# Side-chain replacements in a minibinder against Tol-pal system-associated acyl-CoA thioesterase

The target was the Tol-pal system-associated acyl-CoA thioesterase of Pseudomonadota.

Target sequence: MSAEFKWQVRVYYEDTDAGGVVFYANYLKYMERARTEWLRSVGFEHEQLINEYGLIFAVKNVTIDYKRPGRLDDLLTVTSTLLNHRGASITFQQFIKNNKDELLTQAEVKVACLNATTLKAAPMPEALLSELNKGSQVYEH

Starting binder: MEYLRIKARQELVYDDDGELAEVRVFIKASLVRDGKEVESEEFSSVFDPGDVFNAREKVIEEEGEFIREMFRSLR

In silico complex, binder last:
Amino acid sequence: MSAEFKWQVRVYYEDTDAGGVVFYANYLKYMERARTEWLRSVGFEHEQLINEYGLIFAVKNVTIDYKRPGRLDDLLTVTSTLLNHRGASITFQQFIKNNKDELLTQAEVKVACLNATTLKAAPMPEALLSELNKGSQVYEH
Amino acid sequence: MEYLRIKARQELVYDDDGELAEVRVFIKASLVRDGKEVESEEFSSVFDPGDVFNAREKVIEEEGEFIREMFRSLR
């Protein structure tokens, strides 16, 4: 099991509905930001992947459970772990908790690495695969 | 305990020339109580290739009133 990557997000007024709670679709955006910051932490940025490697990531599958609302001014922690990866995909487990350590949402997110032009599955760069191997145990078959 | 579960899946459909022709999105929204699904609704939509990065969000926003009603029921 890989180490946890944490990223904090402040809930702003623009993120909330009239009742002062985070609009449910914005949790997906918080999770995407956390995955992007994890990617940065291991040496890659989305624009770099497009321009230097011709690669792009797209979400293939999401399962997300909404258990408790986030509220204006909350400091949320998005925790991301790598469940597994293949040559062209990464599966994340993500949790969002508030500053009282209450679980707001949990998700499993599968992203696919695609050729940026054809949008067909393409292998990730070897340097990124090396970082993914450090962060998880993967059975090769 | 009650929670809202959303499952979303995106499929890329290519034409005979190998070019991306469609992005298809499938969403299932479920109200889960005590570990059991007690109510659910399924949605699907087709988008142009230019929507590959935001099609999922567009479906969620378009069907948002139903999802909002289920989300509000959670308190």

All structures were computed, and every effect on binding is a prediction drawn from them rather than a measurement.

## Trial 1: alanine in place of Tyr3, proline in place of Arg5

On the binder's first strand, Tyr3 lay against target Asp65 and Lys67, while Arg5 touched Thr63 and formed a salt bridge with Asp65. The replacements were predicted to compromise affinity severely. No reliable bound arrangement emerged; proline, lacking an amide hydrogen, may have disrupted the strand.

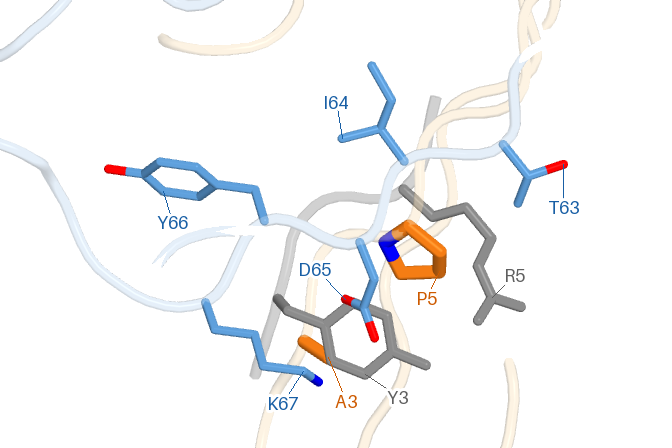
Alanine at 3 and proline at 5 near target Asp65 and Lys67, with old side chains gray, new ones orange and target residues blue. These views use one predicted model apiece and draw its polar contacts as dashes; the text follows the consensus of the predictions, so the two can differ.

## Trial 2: aspartate in place of Arg5, valine in place of Ile6, asparagine in place of Gln10

Arg5 paired with target Asp65, while Ile6 and Gln10 made backbone hydrogen bonds to target Ile64 and Lys60. Predicted affinity afterwards was greatly reduced. Those bonds survived, but Asp5 faced Asp65, suggesting repulsion.

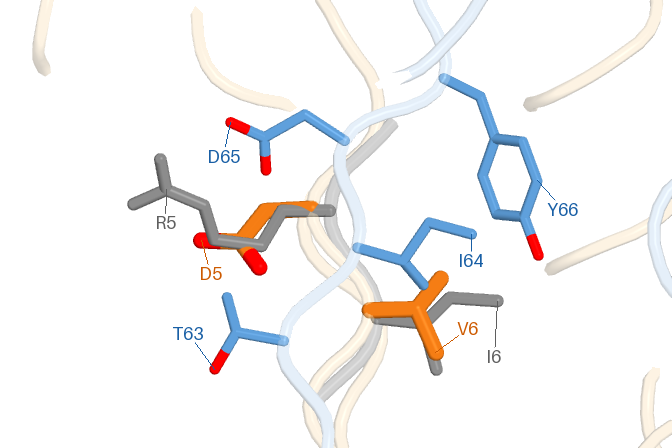
Aspartate at 5 and valine at 6 near target Asp65 and Tyr66.

## Trial 3: valine in place of Ile6, phenylalanine in place of Ile60, methionine in place of Ile67

Ile6 touched target Tyr66, and the helix residues Ile60 and Ile67 met target Tyr24. Incorporating the replacements raised predicted affinity, making this the parent sequence. Those contacts persisted, and Phe60 also reached target Ala25 and Leu28, plausibly burying more nonpolar surface.

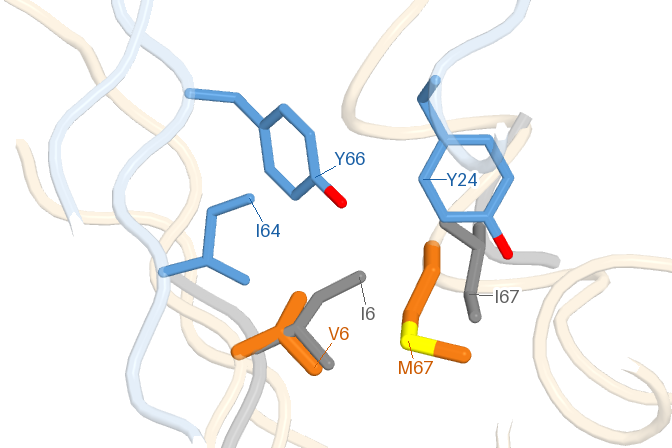
Valine at 6 and methionine at 67 near target Tyr24 and Tyr66.

## Trial 4: glutamine in place of Arg5, tyrosine in place of Phe60

Arg5 bridged to target Asp65, and Phe60 covered target Tyr24, Ala25 and Leu28. With both replacements, the binder ranked below the parent sequence in predicted affinity. Tyr60 kept those contacts, but Gln5 offered Asp65 only a neutral hydrogen bond, a possible cost.

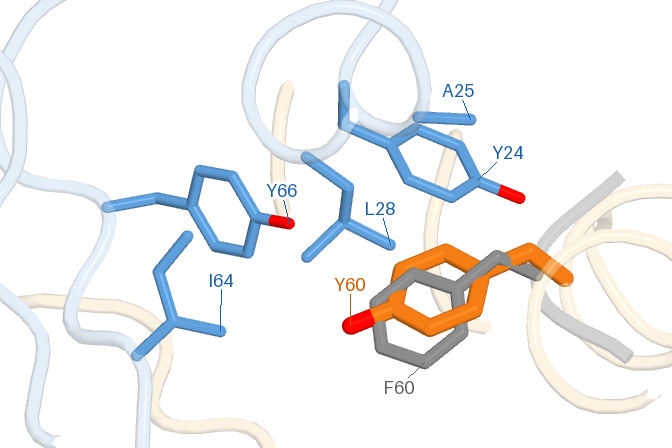
Tyrosine at 60 near target Tyr24, Ala25 and Leu28.

## Trial 5: phenylalanine in place of Glu61, tyrosine in place of Phe71

In the helix, Glu61 paired with target Lys29, and Phe71 contacted target Tyr24, Tyr27, Tyr66 and Pro69. The replacements boosted predicted affinity and were carried forward. Phe61 spread over target Phe23, Ala25, Asn26 and Lys29, while Tyr71 added hydrogen bonds to target Tyr27 and the Val22 backbone. Either gain could have outweighed the lost salt bridge.

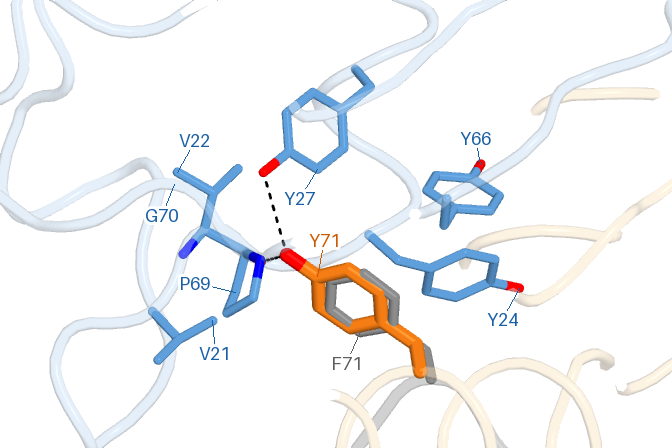
Tyrosine at 71 near target Val22, Tyr27 and Tyr66.

## Trial 6: threonine in place of Phe53, aspartate in place of Arg68

Phe53, in a loop, rested on target Ile56 and Ala58; Arg68, in the helix, met target Phe23 and Tyr24. Computed affinity improved, and both replacements entered the parent sequence. Asp68 kept its neighbors, while Thr53 only grazed the target. Binder Gly18 gained a backbone hydrogen bond to target Lys120, and binder Arg56 reached target Leu28, so the benefit may have been indirect.

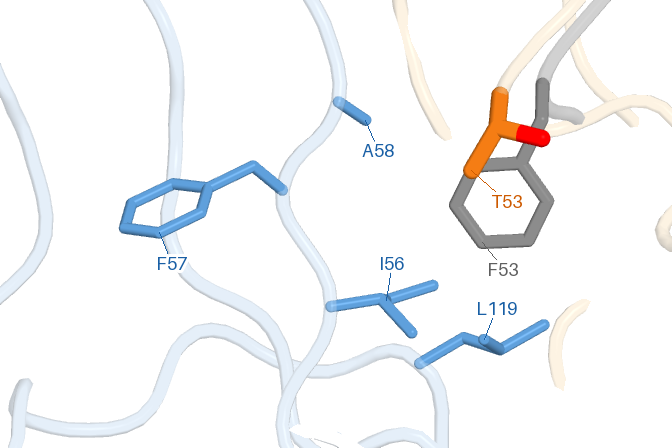
Threonine at 53 near target Ile56 and Ala58.

## Trial 7: glutamate in place of Lys7, valine in place of Glu57

Lys7 touched target Thr63, and the helix residue Glu57 brushed target Leu28 and Lys29. Incorporating the pair sharply lowered predicted affinity. Glu7 retained Thr63 and Val57 met Leu28, but the binder's Gly18 bond and Arg56 contact with Leu28 disappeared, perhaps reflecting a shifted fit.

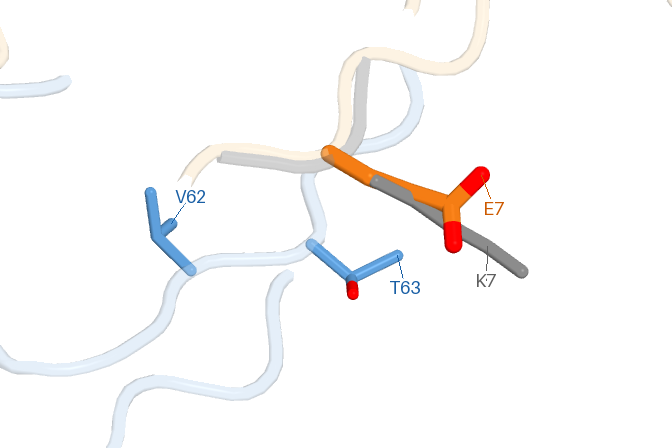
Glutamate at 7 near target Val62 and Thr63.

## Trial 8: glutamate in place of Lys7, alanine in place of Gln10

Lys7 lay on target Thr63, and Gln10 paired with the backbone of target Lys60. The resulting binder was predicted to rank far below the parent sequence. Both interactions remained, leaving the decline largely unexplained.

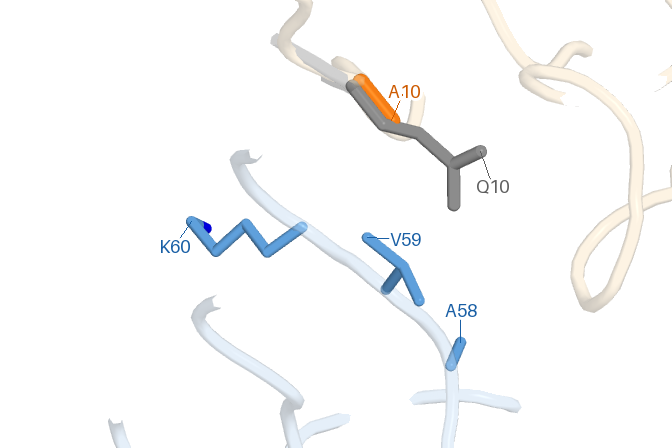
Alanine at 10 near target Val59 and Lys60.

## Trial 9: asparagine in place of Leu12, asparagine in place of Phe61

The strand residue Leu12 skirted target Leu114 and Leu119, whereas Phe61 covered the target's Phe23 patch. The replacements severely compromised modelled affinity. Both asparagines made only marginal contact, and lost nonpolar packing was a likely contributor.

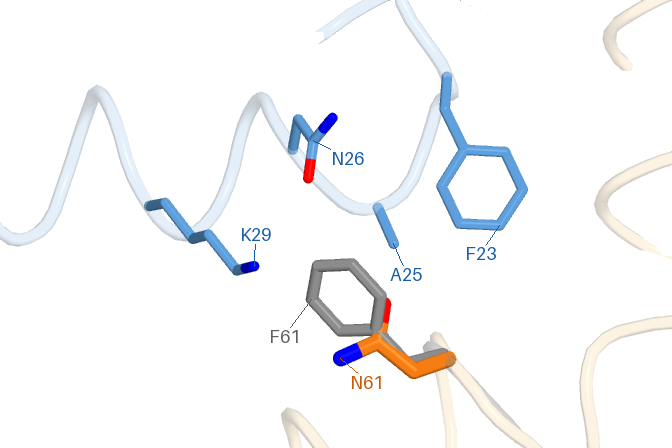
Asparagine at 61 near target Phe23 and Ala25.

## Trial 10: valine in place of Ala8, aspartate in place of Gln10

Ala8 and Gln10 paired with the backbones of target Val62 and Lys60. Predicted affinity afterwards was much reduced. The pairing held, but binder Phe60 left target Ile64 and the Gly18 bond vanished, possibly through altered seating of the strand.

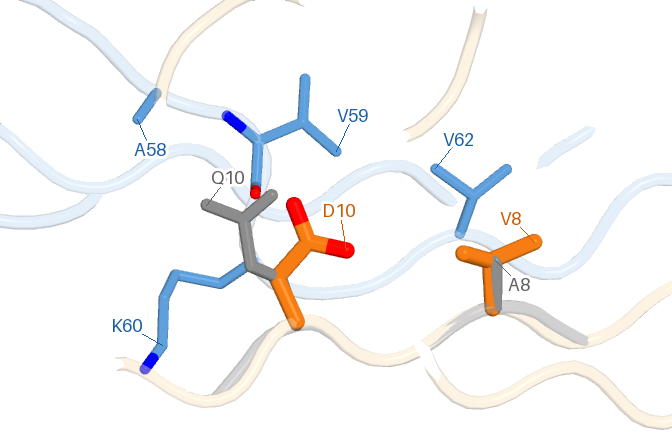
Valine at 8 and aspartate at 10 near target Lys60 and Val62.

## Trial 11: leucine in place of Ala8, glutamine in place of Glu57

Ala8 bonded to target Val62, and Glu57 lay just within reach of target Lys29. Incorporating these replacements was expected to reduce affinity greatly. Leu8 kept the backbone bond, yet binder Phe60 again lost target Ile64, hinting that position 8 had little room for bulk.

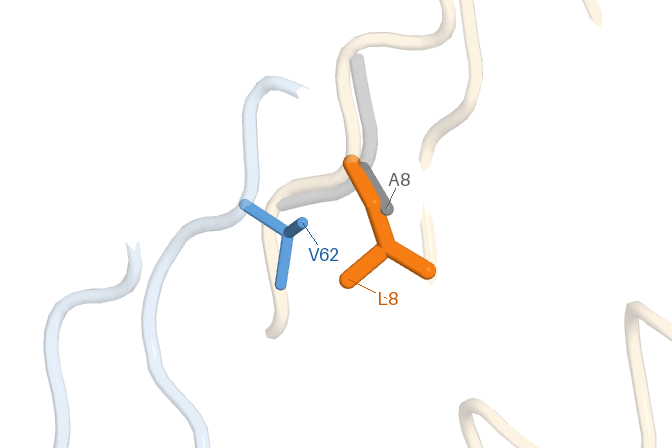
Leucine at 8 near target Val62.

## Trial 12: tyrosine in place of Lys7, tyrosine in place of Val52

Lys7 contacted target Thr63, and the loop residue Val52 met target Leu119. With both tyrosines, the binder fell below the parent sequence in predicted affinity. Tyr7 moved to target Asn61 and Tyr52 added target Ile56, but the Gly18 bond was lost; extra bulk may have disturbed the fit.

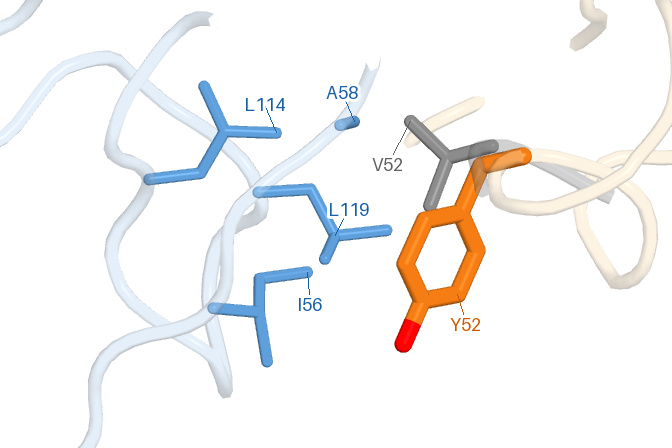
Tyrosine at 52 near target Ile56 and Leu119.

## Trial 13: glutamine in place of Tyr3, glutamine in place of Leu4

Tyr3 covered target Asp65 and Lys67, and Leu4 leaned on target Tyr66. The replacements markedly weakened predicted affinity. Gln3 and Gln4 hydrogen-bonded to target Lys67 and Tyr24, respectively, which apparently failed to offset lost packing on Tyr66 and the loss of binder Phe60's backbone bond to Tyr24.

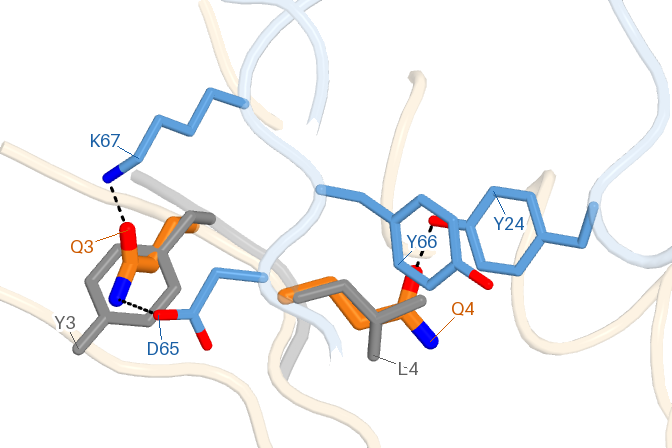
Glutamines at 3 and 4 near target Tyr24, Tyr66 and Lys67.

## Trial 14: glutamate in place of Arg9, phenylalanine in place of Tyr14, glutamate in place of Phe61

Arg9 grazed target Lys60 and Asn61, Tyr14 hydrogen-bonded to the backbone of target Leu119, and Phe61 covered the target's Phe23 patch. Computed affinity was reduced. Glu9 stayed peripheral, Phe14 lost the hydrogen bond, and Glu61 regained target Lys29, probably a poor exchange for ring packing.

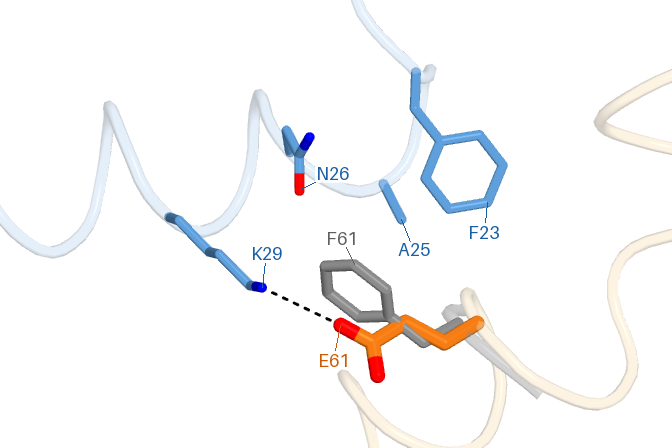
Glutamate at 61 near target Phe23 and Lys29.

## Trial 15: lysine in place of Arg9, isoleucine in place of Phe61

Arg9 made slight contact near target Lys60, while Phe61 spanned target Phe23, Ala25, Asn26 and Lys29. Incorporating the pair left predicted affinity about unchanged, and the parent sequence was retained. Lys9 and Ile61 touched little, so nonpolar character at 61 may have mattered more than extensive contact.

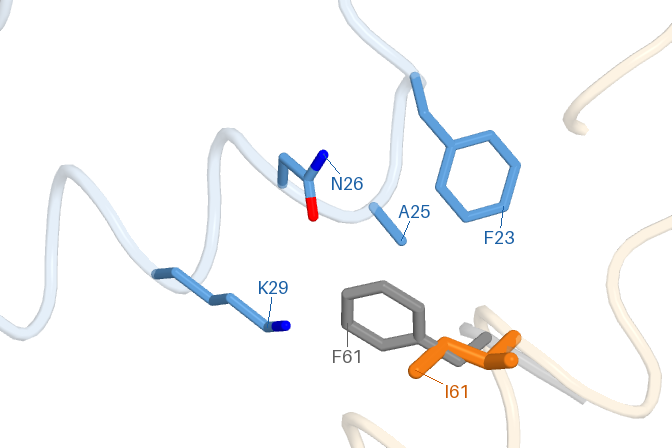
Isoleucine at 61 near target Phe23 and Ala25.

## Trial 16: serine in place of Arg9, phenylalanine in place of Leu20, phenylalanine in place of Glu57

Arg9 and Glu57 were peripheral, and the loop residue Leu20 met target Leu119. With these replacements, the binder was predicted to rank far below the parent sequence. Ser9, Phe20 and Phe57 contacted target Asn61, Leu119 and Val59, respectively, but binder Tyr14 no longer packed against Leu119, suggesting crowding.

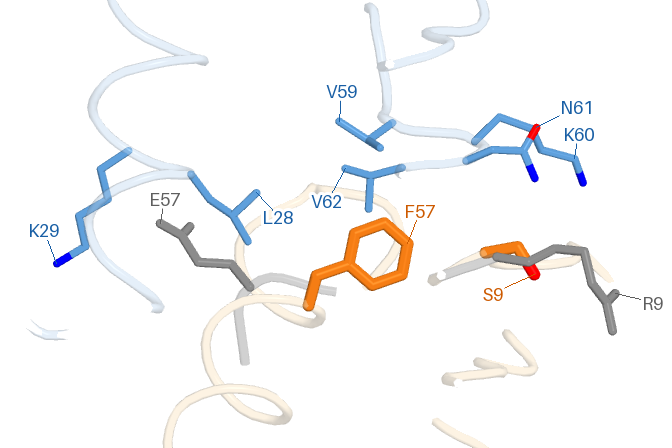
Serine at 9 and phenylalanine at 57 near target Val59 and Asn61.

## Trial 17: lysine in place of Glu57, tyrosine in place of Phe60, methionine in place of Tyr71

Glu57 skirted target Lys29, Phe60 touched target Tyr24, Leu28 and Ile64, and Tyr71 bonded to target Val22 and Tyr27. The replacements heavily compromised predicted affinity. Lys57 paired with target Glu32, but Tyr60 lost Ile64, and Met71 gave up both hydrogen bonds, plausibly the larger cost.

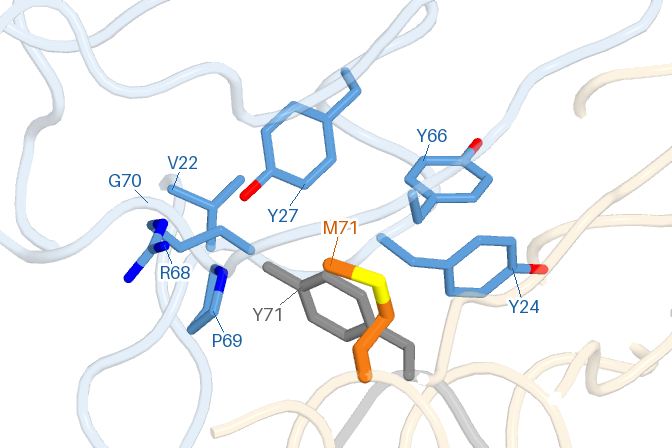
Methionine at 71 near target Val22, Tyr27 and Tyr66.

## Trial 18: glutamate in place of Gln10, isoleucine in place of Thr53, lysine in place of Leu74

Gln10 bonded to target Lys60, Thr53 grazed target Ile56, and Leu74, near the binder's end, met target Tyr66. Modelled affinity afterwards was greatly reduced. Glu10 kept its pairing and Ile53 settled against Ile56, but Lys74 made no lasting contact, perhaps exposing Tyr66.

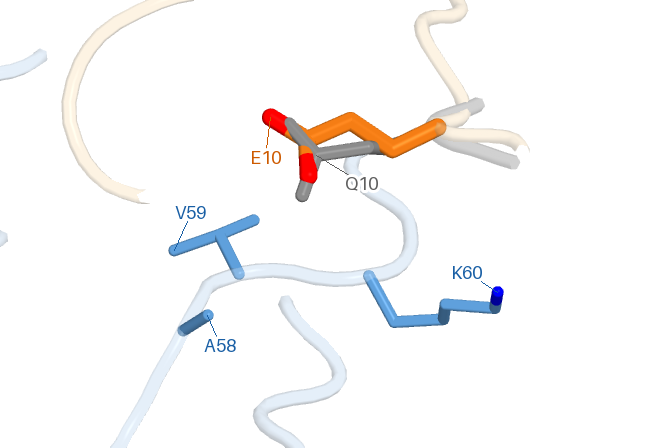
Glutamate at 10 near target Val59 and Lys60.

## Trial 19: aspartate in place of Phe61, glutamate in place of Asp68, phenylalanine in place of Tyr71

Phe61 and Asp68 touched target Phe23, and Tyr71 bonded to target Val22 and Tyr27. Incorporating all three replacements sharply reduced predicted affinity. Asp61 made little contact, Glu68 approached the like-charged target Asp17, and Phe71 lacked the bonding hydroxyl; each could have contributed.

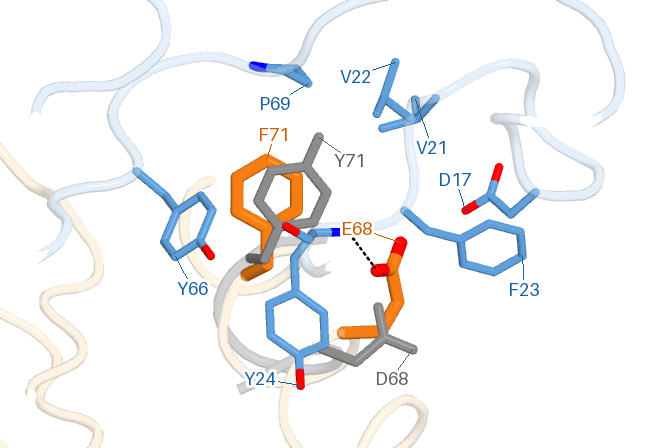
Glutamate at 68 and phenylalanine at 71 near target Asp17, Val22 and Tyr66.

## The final design and the target's preferences

The design from trial 6 ranked best, far above the start in predicted affinity, with a confidently modelled interface. It carried Val6, Thr53, Phe60, Phe61, Met67, Asp68 and Tyr71.

Final binder: MEYLRVKARQELVYDDDGELAEVRVFIKASLVRDGKEVESEEFSSVFDPGDVTNAREKVFFEEGEFMDEMYRSLR

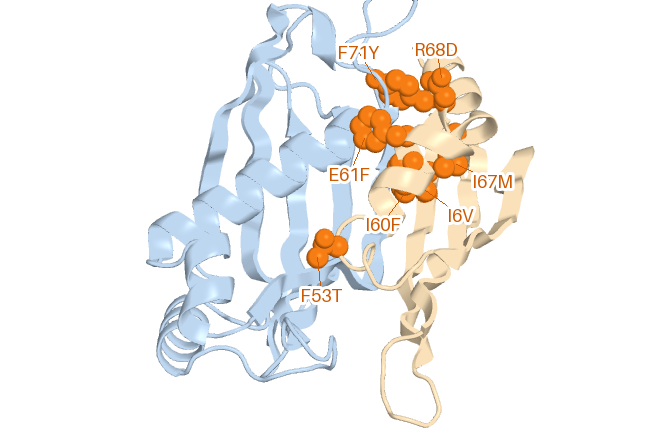
The final complex, with the target pale blue, the binder pale orange and side chains differing from the start as orange spheres.

Because replacements were always combined, individual preferences remained inferences. The predictions favored a binder strand paired through positions 4, 6, 8 and 10 with target Tyr66, Ile64, Val62 and Lys60, with nonpolar residues at 4 and 6, a small one at 8, and arginine at 5 facing target Asp65. Binder Tyr14, Leu20 and Val52 enclosed target Leu119.

Along the helix, they favored phenylalanine at 60 and methionine at 67 against target Tyr24, a nonpolar residue at 61, and tyrosine at 71 bonding to target Val22 and Tyr27, with Leu74 covering target Tyr66. They disfavored designs with proline in the pairing strand, acidic groups close to target Asp65 or Asp17, or polar residues at 4, 61 or 74. Every design replacing binder Lys7, Gln10 or Glu57 also ranked lower, so the predictions favored retaining them despite their modest side-chain contacts.